The target was an EAL domain-containing protein from Microbacterium.

Target sequence: MLPADELAADLREAVRHGDLFAVFQPLIDLATGRIVAVEGLCRWKRDHGGLVTPDTFIPLAEKLGLIHEVGRFMLDECLAAVDHWRSAGTPLDVSVNVSPTQLAAESFSTYVREELSRRELTASALTIEITESLPMPDIAAIVPRLNRLLALGIGVSLDDYGTGHASVDRLESIPVSELKLDRSLIQGDSRQVMRELIVAVERARERGLRIVAEGIETQAHLTLARDLRCD

Starting minibinder: MYISLNVILQYPRDGFAAIFVFLFDEEDGEEWLIIEVEVPADSDITEVTVTYNGREITLPLDDDNREDEDSDGIYTYRYRIRR

Backbone model:
């Protein structure tokens, strides 16, 4: 039994006292085999309860009105990491997950621009990830904010493509610079999944989007990704 | 095209090299994940921690795991992890 009130109180304290931390998942350029970017992921380690998954605490942060503070923490950590890696001679770009609530805040794009400028970072070093699973009205409301980020040179990535709600029409209506193909498309072995994957890649190429294939776990998955690149 | 692997990096913010990951290497009927870690030769880092399939794995940056090459002031370490 983990009382919801106790977890909520712990999250408020974690945000205030810095119990959150960032970890990074590498993105590898298929053509070179080298790491070129990372995705920043938020983690929470409770003193006596161990790691709490983002699937648990991110919705809680939204419910409690803490998502702006969590989001700012992650943005600050990710930009600091980019700055640090550049200084160390191993430059890497970073992507960070951002909720519609954060994007709706009038101050969000201003804060991002100011932090990039203060650190003398190229805007393309940062990509903002939004999930495909959002209801269409929520996405429509943030389109002007996404266009502003793209105009500043900041990347915008549509994450989790293939997990249920997306169609090619939805992809066409969202201003993005990157498409992330969910593991269910990469690891699926049906003809229908393969057709969906091929169509998604084709449409992303027509729009000039960068494509990220998630869930590469076997040589067969790697071969599939290579084949999709050549098409 | 970029690919994302089921590997999570947890490394110090103080300088860190590129990590190359091979998805698959087969030896004696077993599948292996190959991880390469590049670190500046003057780095104070003694280990890198990764999470693979929910398990935290510590990769020591010691002579036993270091490749013989020292190119452009970068050391390369290579690891094999059973899948």
């Amino acid at each position: 039994m983990l009382p919801a009130d106790e977890l909520a109180a712990d999250l408020r304290e974690a945000v205030r006292h810095g119990d959150l931390f960032a970890v990074f998942q590498p993105l590898i350029d298929l053509a070179t085999g080298r790491i070129v970017a990372v995705e920043g992921l938020c983690r929470w380690k409770r003193d006596h309860g161990g790691l709490v998954t983002p699937d648990t605490f991110i919705p809680l942060a939204e419910k409690l009105g803490l998502i702006h503070e969590v989001g700012r923490f992650m943005l600050d950590e990710c930009l600091a990491a980019v700055d640090h890696w550049r200084s160390a001679g191993t430059p890497l770009d970073v992507s960070v997950n951002v909720s519609p609530t954060q994007l709706a805040a009038e101050s969000f794009s201003t804060y991002v621009r100011e932090e990039l400028s203060r650190r003398e970072l190229t805007a393309s070093a940062l990509t903002i990830e939004i999930t495909e699973s959002l209801p269409m009205p929520d996405i429509a409301a943030i389109v002007p904010r996404l266009n502003r980020l793209l105009a500043l040179g900041i990347g915008v990535s549509l994450d989790d493509y293939g997990t249920g709600h997306a169609s090619v029409d939805r992809l066409e209506s969202i201003p993005v610079s990157e498409l992330k193909l969910d593991r269910s498309l990469i690891q699926g072995d049906s003809r229908q999944v393969m057709r969906e994957l091929i169509v998604a890649v084709e449409r992303a190429r027509e729009r000039g989007l960068r494509i990220v294939a998630e869930g590469i776990e076997t040589q067969a998955h790697l071969t599939l990704a290579r084949d999709l690149r050549c098409d | 095209m970029y690919i994302s692997l089921n590997v999570i990096l947890q490394y110090p913010r103080d300088g860190f090299a590129a990590i190359f990951v091979f998805l698959f290497d087969e030896e004696d009927g077993e599948e292996w994940l190959i991880i390469e870690v590049e670190v500046p030769a003057d780095s104070d880092i003694t280990e890198v921690t990764v999470t693979y399939n929910g398990r935290e794995i510590t990769l020591p940056l010691d002579d036993d795991n270091r490749e013989d090459e020292d190119s452009d002031g970068i050391y390369t370490y290579r690891y094999r992890i059973r899948r």

All structures and binding outcomes here are computational predictions, and none was measured.

The first step was M1->Q. The binder's N-terminal methionine lay against target L30, I211, A225 and L228, with a backbone hydrogen bond to L30. Predicted binding was essentially unchanged, so the starting sequence remained the working design. Glutamine kept the backbone bond and touched target I211 and R229, suggesting that another long, neutral side chain could serve here.

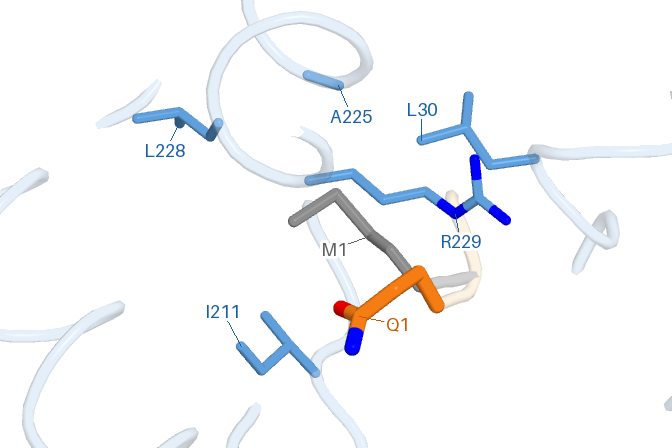
M1->Q near target L30, I211, A225, L228 and R229, with the old side chain gray, the new one orange and target residues blue. Throughout, dashed lines are the polar contacts of just the one model drawn; the text follows the consensus of the predictions, so the two can differ.

M1->D replaced the same methionine in its largely hydrophobic patch. It was computed to be unfavorable and was dropped. The aspartate could not be placed reliably, so its contacts were unknown. A short, charged side chain may have been harder to accommodate beside those nonpolar residues than methionine or glutamine.

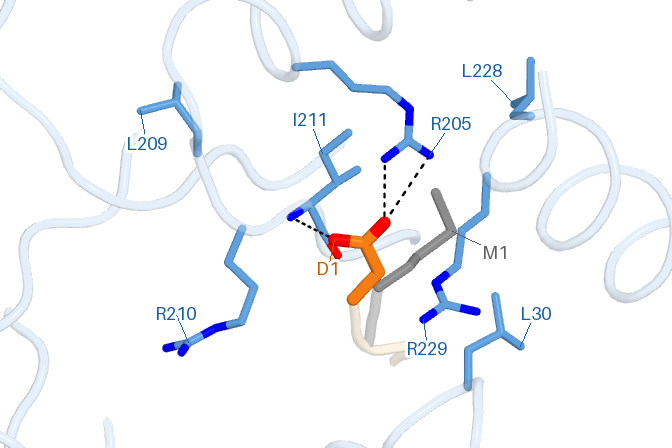
M1->D, shown with target L30, R210, I211, L228 and R229.

Q10->N shortened a binder loop residue that only grazed target V23. The calculation favored it, and it entered the working design. Asparagine made the same marginal contact, so nothing local explained the gain, although binder F22 now reached target I28.

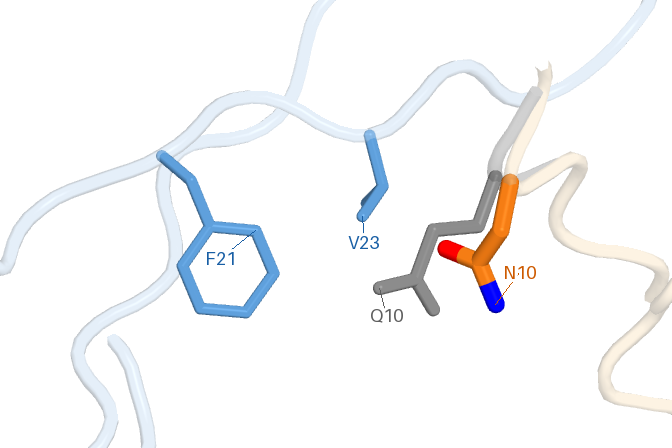
Q10->N beside target F21 and V23.

Next came L9->F + R13->K. Binder L9, in the second strand, touched target F24 and P26 and shared a backbone hydrogen bond with the former. Binder R13, in the helix, formed a salt bridge with target E77. The pair came out behind in the prediction and was discarded. Phenylalanine kept the leucine's contacts and added target V38, but lysine found no stable partner, and binder S4 lost its backbone bond to target I216. The lost polar interactions may have outweighed the extra packing, though neither substitution was tested alone.

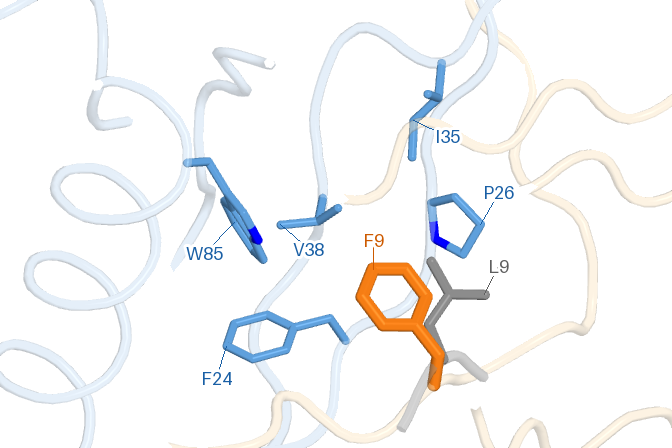
L9->F among target F24, P26, I35, V38 and W85.

G15->L added a side chain to the binder helix, where glycine had scarcely reached target H84. This was predicted to boost binding and was kept. Leucine settled against target W85, and covering that aromatic surface with a nonpolar group was the likely benefit. Leucine also generally suits a helix better than glycine does.

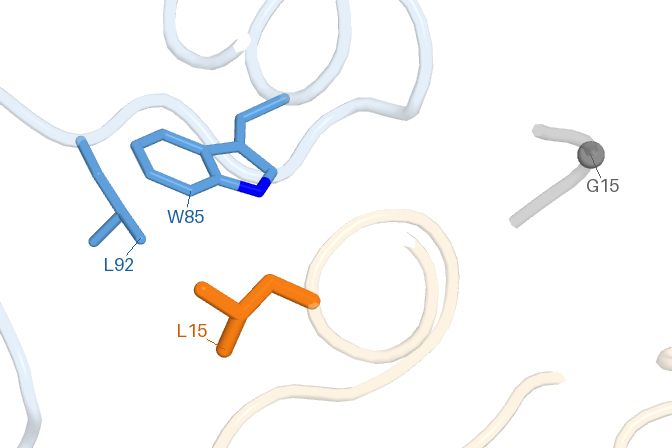
G15->L near target W85 and L92, with the earlier binder overlaid on the new pose.

I8->T altered a residue in the binder's second strand that rested on target V23 and Q25. It was expected to reduce affinity, so isoleucine stayed. Threonine still touched both residues and also reached target F24. Being smaller and more polar, it probably buried less hydrophobic surface despite the added neighbor.

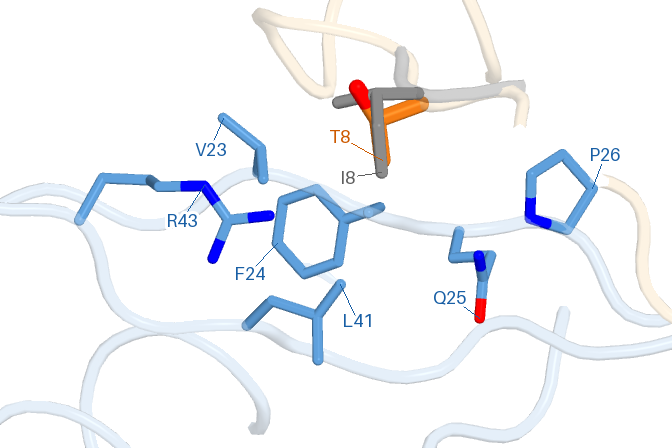
I8->T alongside target V23, F24, Q25 and P26.

At the binder's C-terminus, R83->I replaced an arginine that lay along target E217 and T218, forming both a salt bridge with E217 and a hydrogen bond to its backbone. The calculation strongly disfavored this step, and it was rejected. Isoleucine only brushed target E217, and the backbone bond between binder S4 and target I216 disappeared. A short, branched side chain seemed unable to span the distance to this loop.

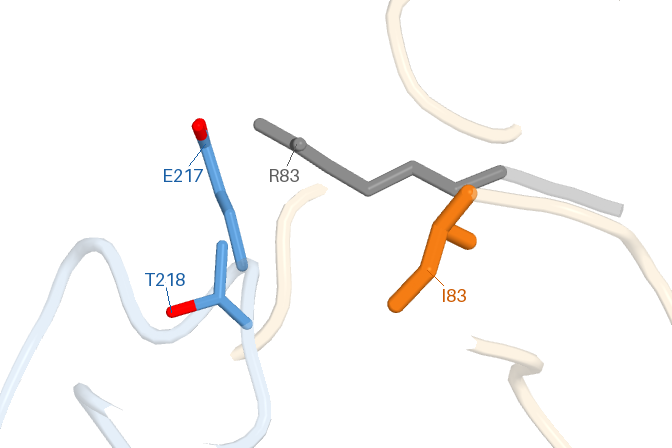
R83->I next to target E217 and T218.

R13->E + F16->A changed the binder helix. By then R13 had no persistent target contact, while F16 leaned on target H84 and W85. The pair came out far ahead in the prediction, and both were carried forward. Glutamate hardly touched target H84. Alanine stayed against that histidine and made a backbone hydrogen bond to target T90, while binder P12 gained contact with target W85. Removing the bulky ring may have let the helix seat better, but that could not be separated from the charge reversal.

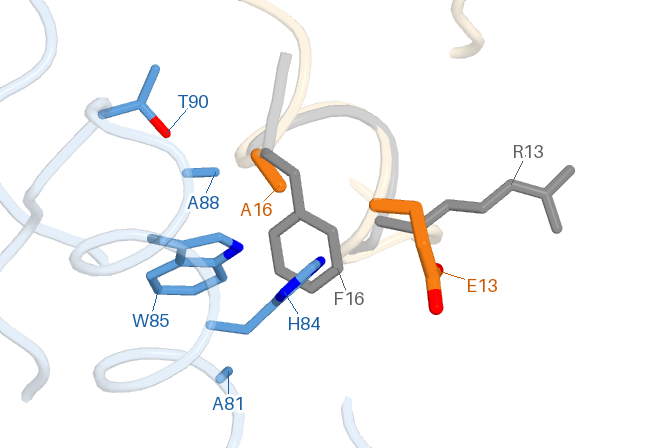
R13->E + F16->A facing target A81, H84, W85, A88 and T90.

R83->M revisited the terminal arginine, still lying on target E217 and T218 and salt-bridged to E217. The computed result was about level, and the working design kept arginine. Methionine remained against target E217 without any charge pairing. Set beside the isoleucine result, this suggested that length and flexibility mattered more than charge, although the two were tested in different backgrounds.

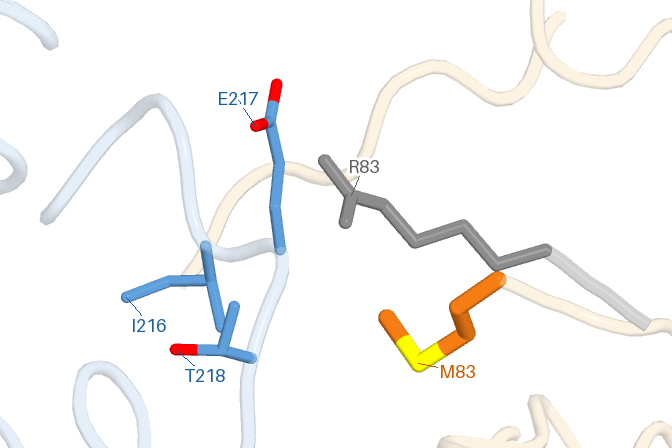
R83->M by target I216, E217 and T218.

Y2->R + L9->F involved two binder strands. Y2 touched target V36 and R210 and made backbone bonds to target I211 and A213, while L9 touched target P26 and bonded to the backbone of target F24. The combination was expected to enhance affinity and became the working design. Arginine preserved the tyrosine's contacts despite sitting near the like charge of target R210. Phenylalanine added target I35, which binder F22 now touched too. Better nonpolar packing there was a plausible cause, but L9->F had also appeared in a disfavored pair and could not be credited alone.

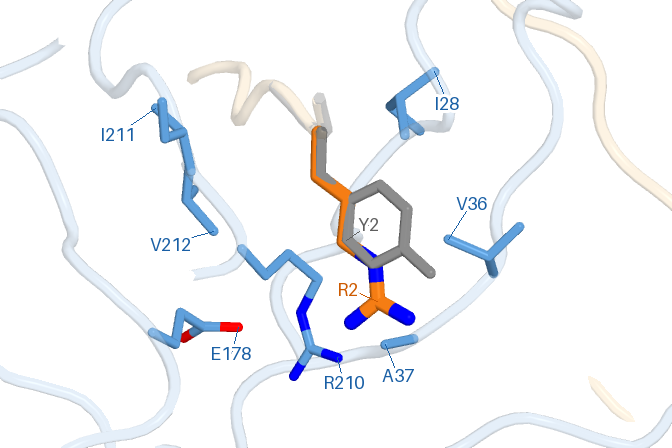
Y2->R with target V36, E178, R210, I211 and V212.

F9->W + E38->D enlarged the binder ring lying on target P26 and I35 and shortened a fourth-strand glutamate that was salt-bridged to target R34. This was predicted to diminish binding sharply, and neither was kept. Tryptophan reached no new partners, while aspartate had no lasting contact with the target. The shorter acid probably fell short of target R34, though the larger ring may also have contributed.

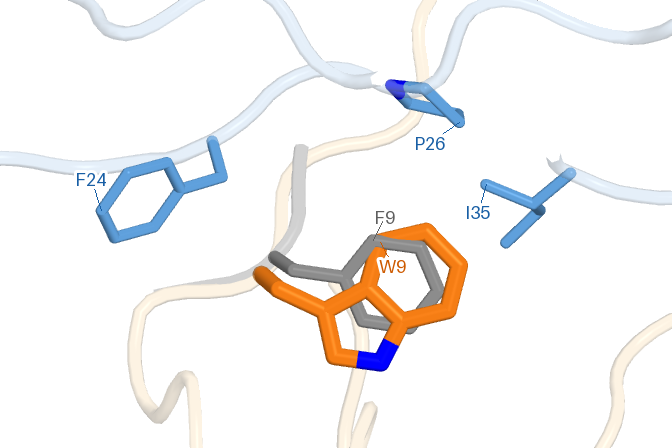
F9->W against target F24, P26 and I35.

F9->W + F20->L paired the same ring enlargement with a change in the binder's third strand, where F20 also touched target I35. It was computed to be highly unfavorable, leaving the working design as it was. Both new side chains contacted target I35, but tryptophan traded target P26 for target F24, and binder L15 lost target L92. Tryptophan's presence in both large setbacks hinted that it was too big here, without ruling out its partner substitutions.

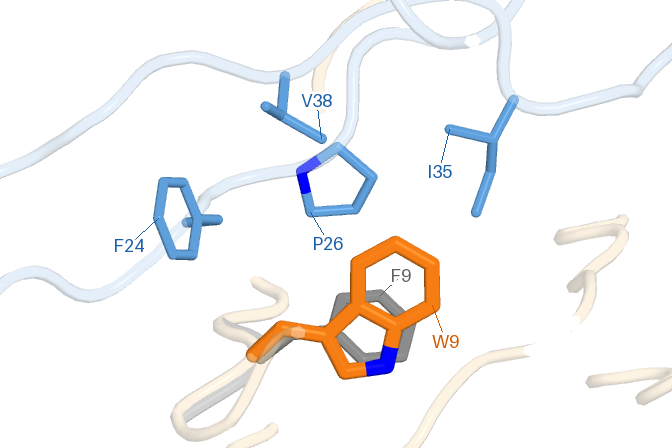
F9->W amid target F24, P26, I35 and V38.

F22->T removed a third-strand ring that sat on target I28 and I35, at a position whose backbone bonded to target G33. The step was disfavored by the calculation and set aside. Threonine lost those interactions and merely skimmed target L222 and R226, while binder F20 came off target I35. The ring had probably helped hold this strand on the hydrophobic surface.

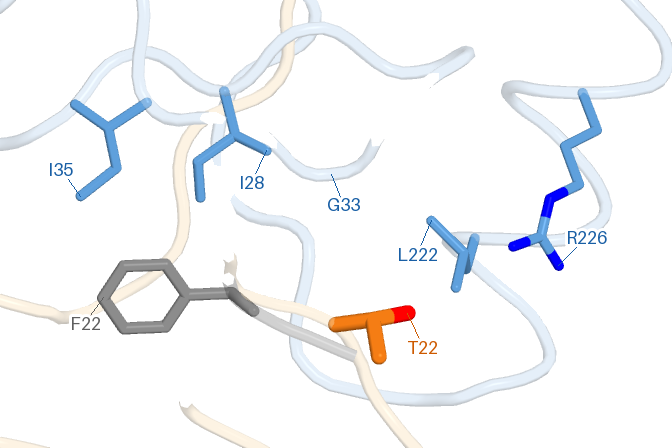
F22->T, shown with target I28, G33, I35, L222 and R226.

L15->V + V21->Q affected the binder's helix and third strand. L15 contacted target W85 and L92, with a backbone bond to target T90, and V21 lay over target G33 and R34. The pair came out far behind in the prediction and was not retained. Valine at position 15 kept only target W85, and glutamine made just a glancing contact with target T32. Reduced reach at one site and added polarity at the other could each have been responsible.

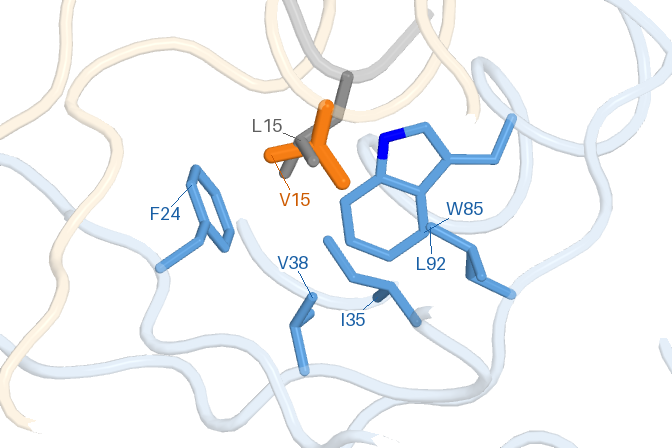
L15->V among target F24, I35, V38, W85 and L92.

L5->F + F24->N changed a binder loop residue whose backbone bonded to target Q25, along with a third-strand ring that covered target I216, E217, T218 and L222. It was expected to reduce affinity greatly and was dropped. The new phenylalanine kept the bond and gained target I28 and I216, but asparagine was left with only a faint contact to target Q219. Binder L15 also lost target T90 and L92. Losing the ring at binder position 24 seemed the likelier cause, though the substitutions were not separated.

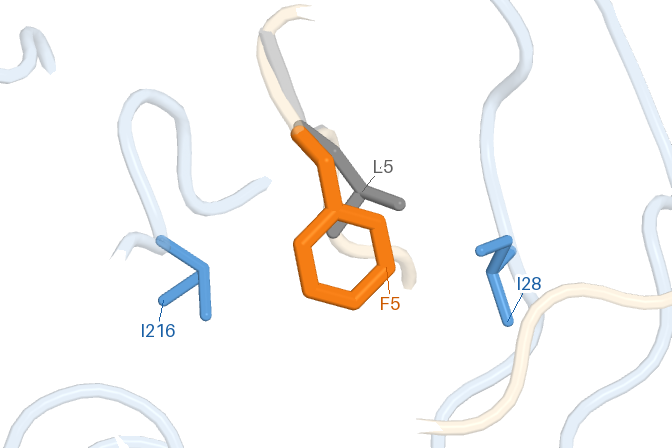
L5->F beside target I28 and I216.

The best design overall carried Y2->R + L9->F + Q10->N + R13->E + G15->L + F16->A. It came out far ahead of the start in the prediction, with a confidently modelled interface.

Final sequence: MRISLNVIFNYPEDLAAAIFVFLFDEEDGEEWLIIEVEVPADSDITEVTVTYNGREITLPLDDDNREDEDSDGIYTYRYRIRR

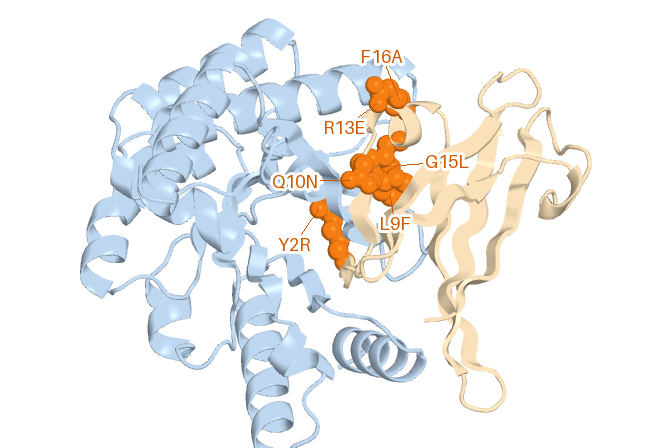
The whole final complex, with the target pale blue, the binder pale orange and side chains that differ from the start as orange spheres.

For this target, the predictions favored a binder that combined backbone pairing with well-sized hydrophobic side chains. Binder residues 1 to 4 bonded to the backbone of target I28, L30, I211, A213 and I216, while binder residues 9 and 22 paired with target F24 and G33, respectively. Around that framework, single substitutions supported a long, neutral residue at binder position 1, isoleucine at 8, leucine at 15 against target W85, phenylalanine at 22 on target I28 and I35, and a long, flexible residue at 83 along target E217. Asparagine was preferred at binder position 10 for no clear structural reason.

With less certainty, since the evidence came from pairs, the predictions favored phenylalanine at binder positions 9, 20 and 24, valine at 21, a small residue at 16, and a glutamate at 38 that could reach target R34. Binder R2 and E13 belonged to favored pairs but had no demonstrated benefit of their own. The calculations argued against aspartate at binder position 1, isoleucine at 83, possibly tryptophan at 9, and generally against making the hydrophobic contacts at 8, 15, 22 and 24 shorter or more polar.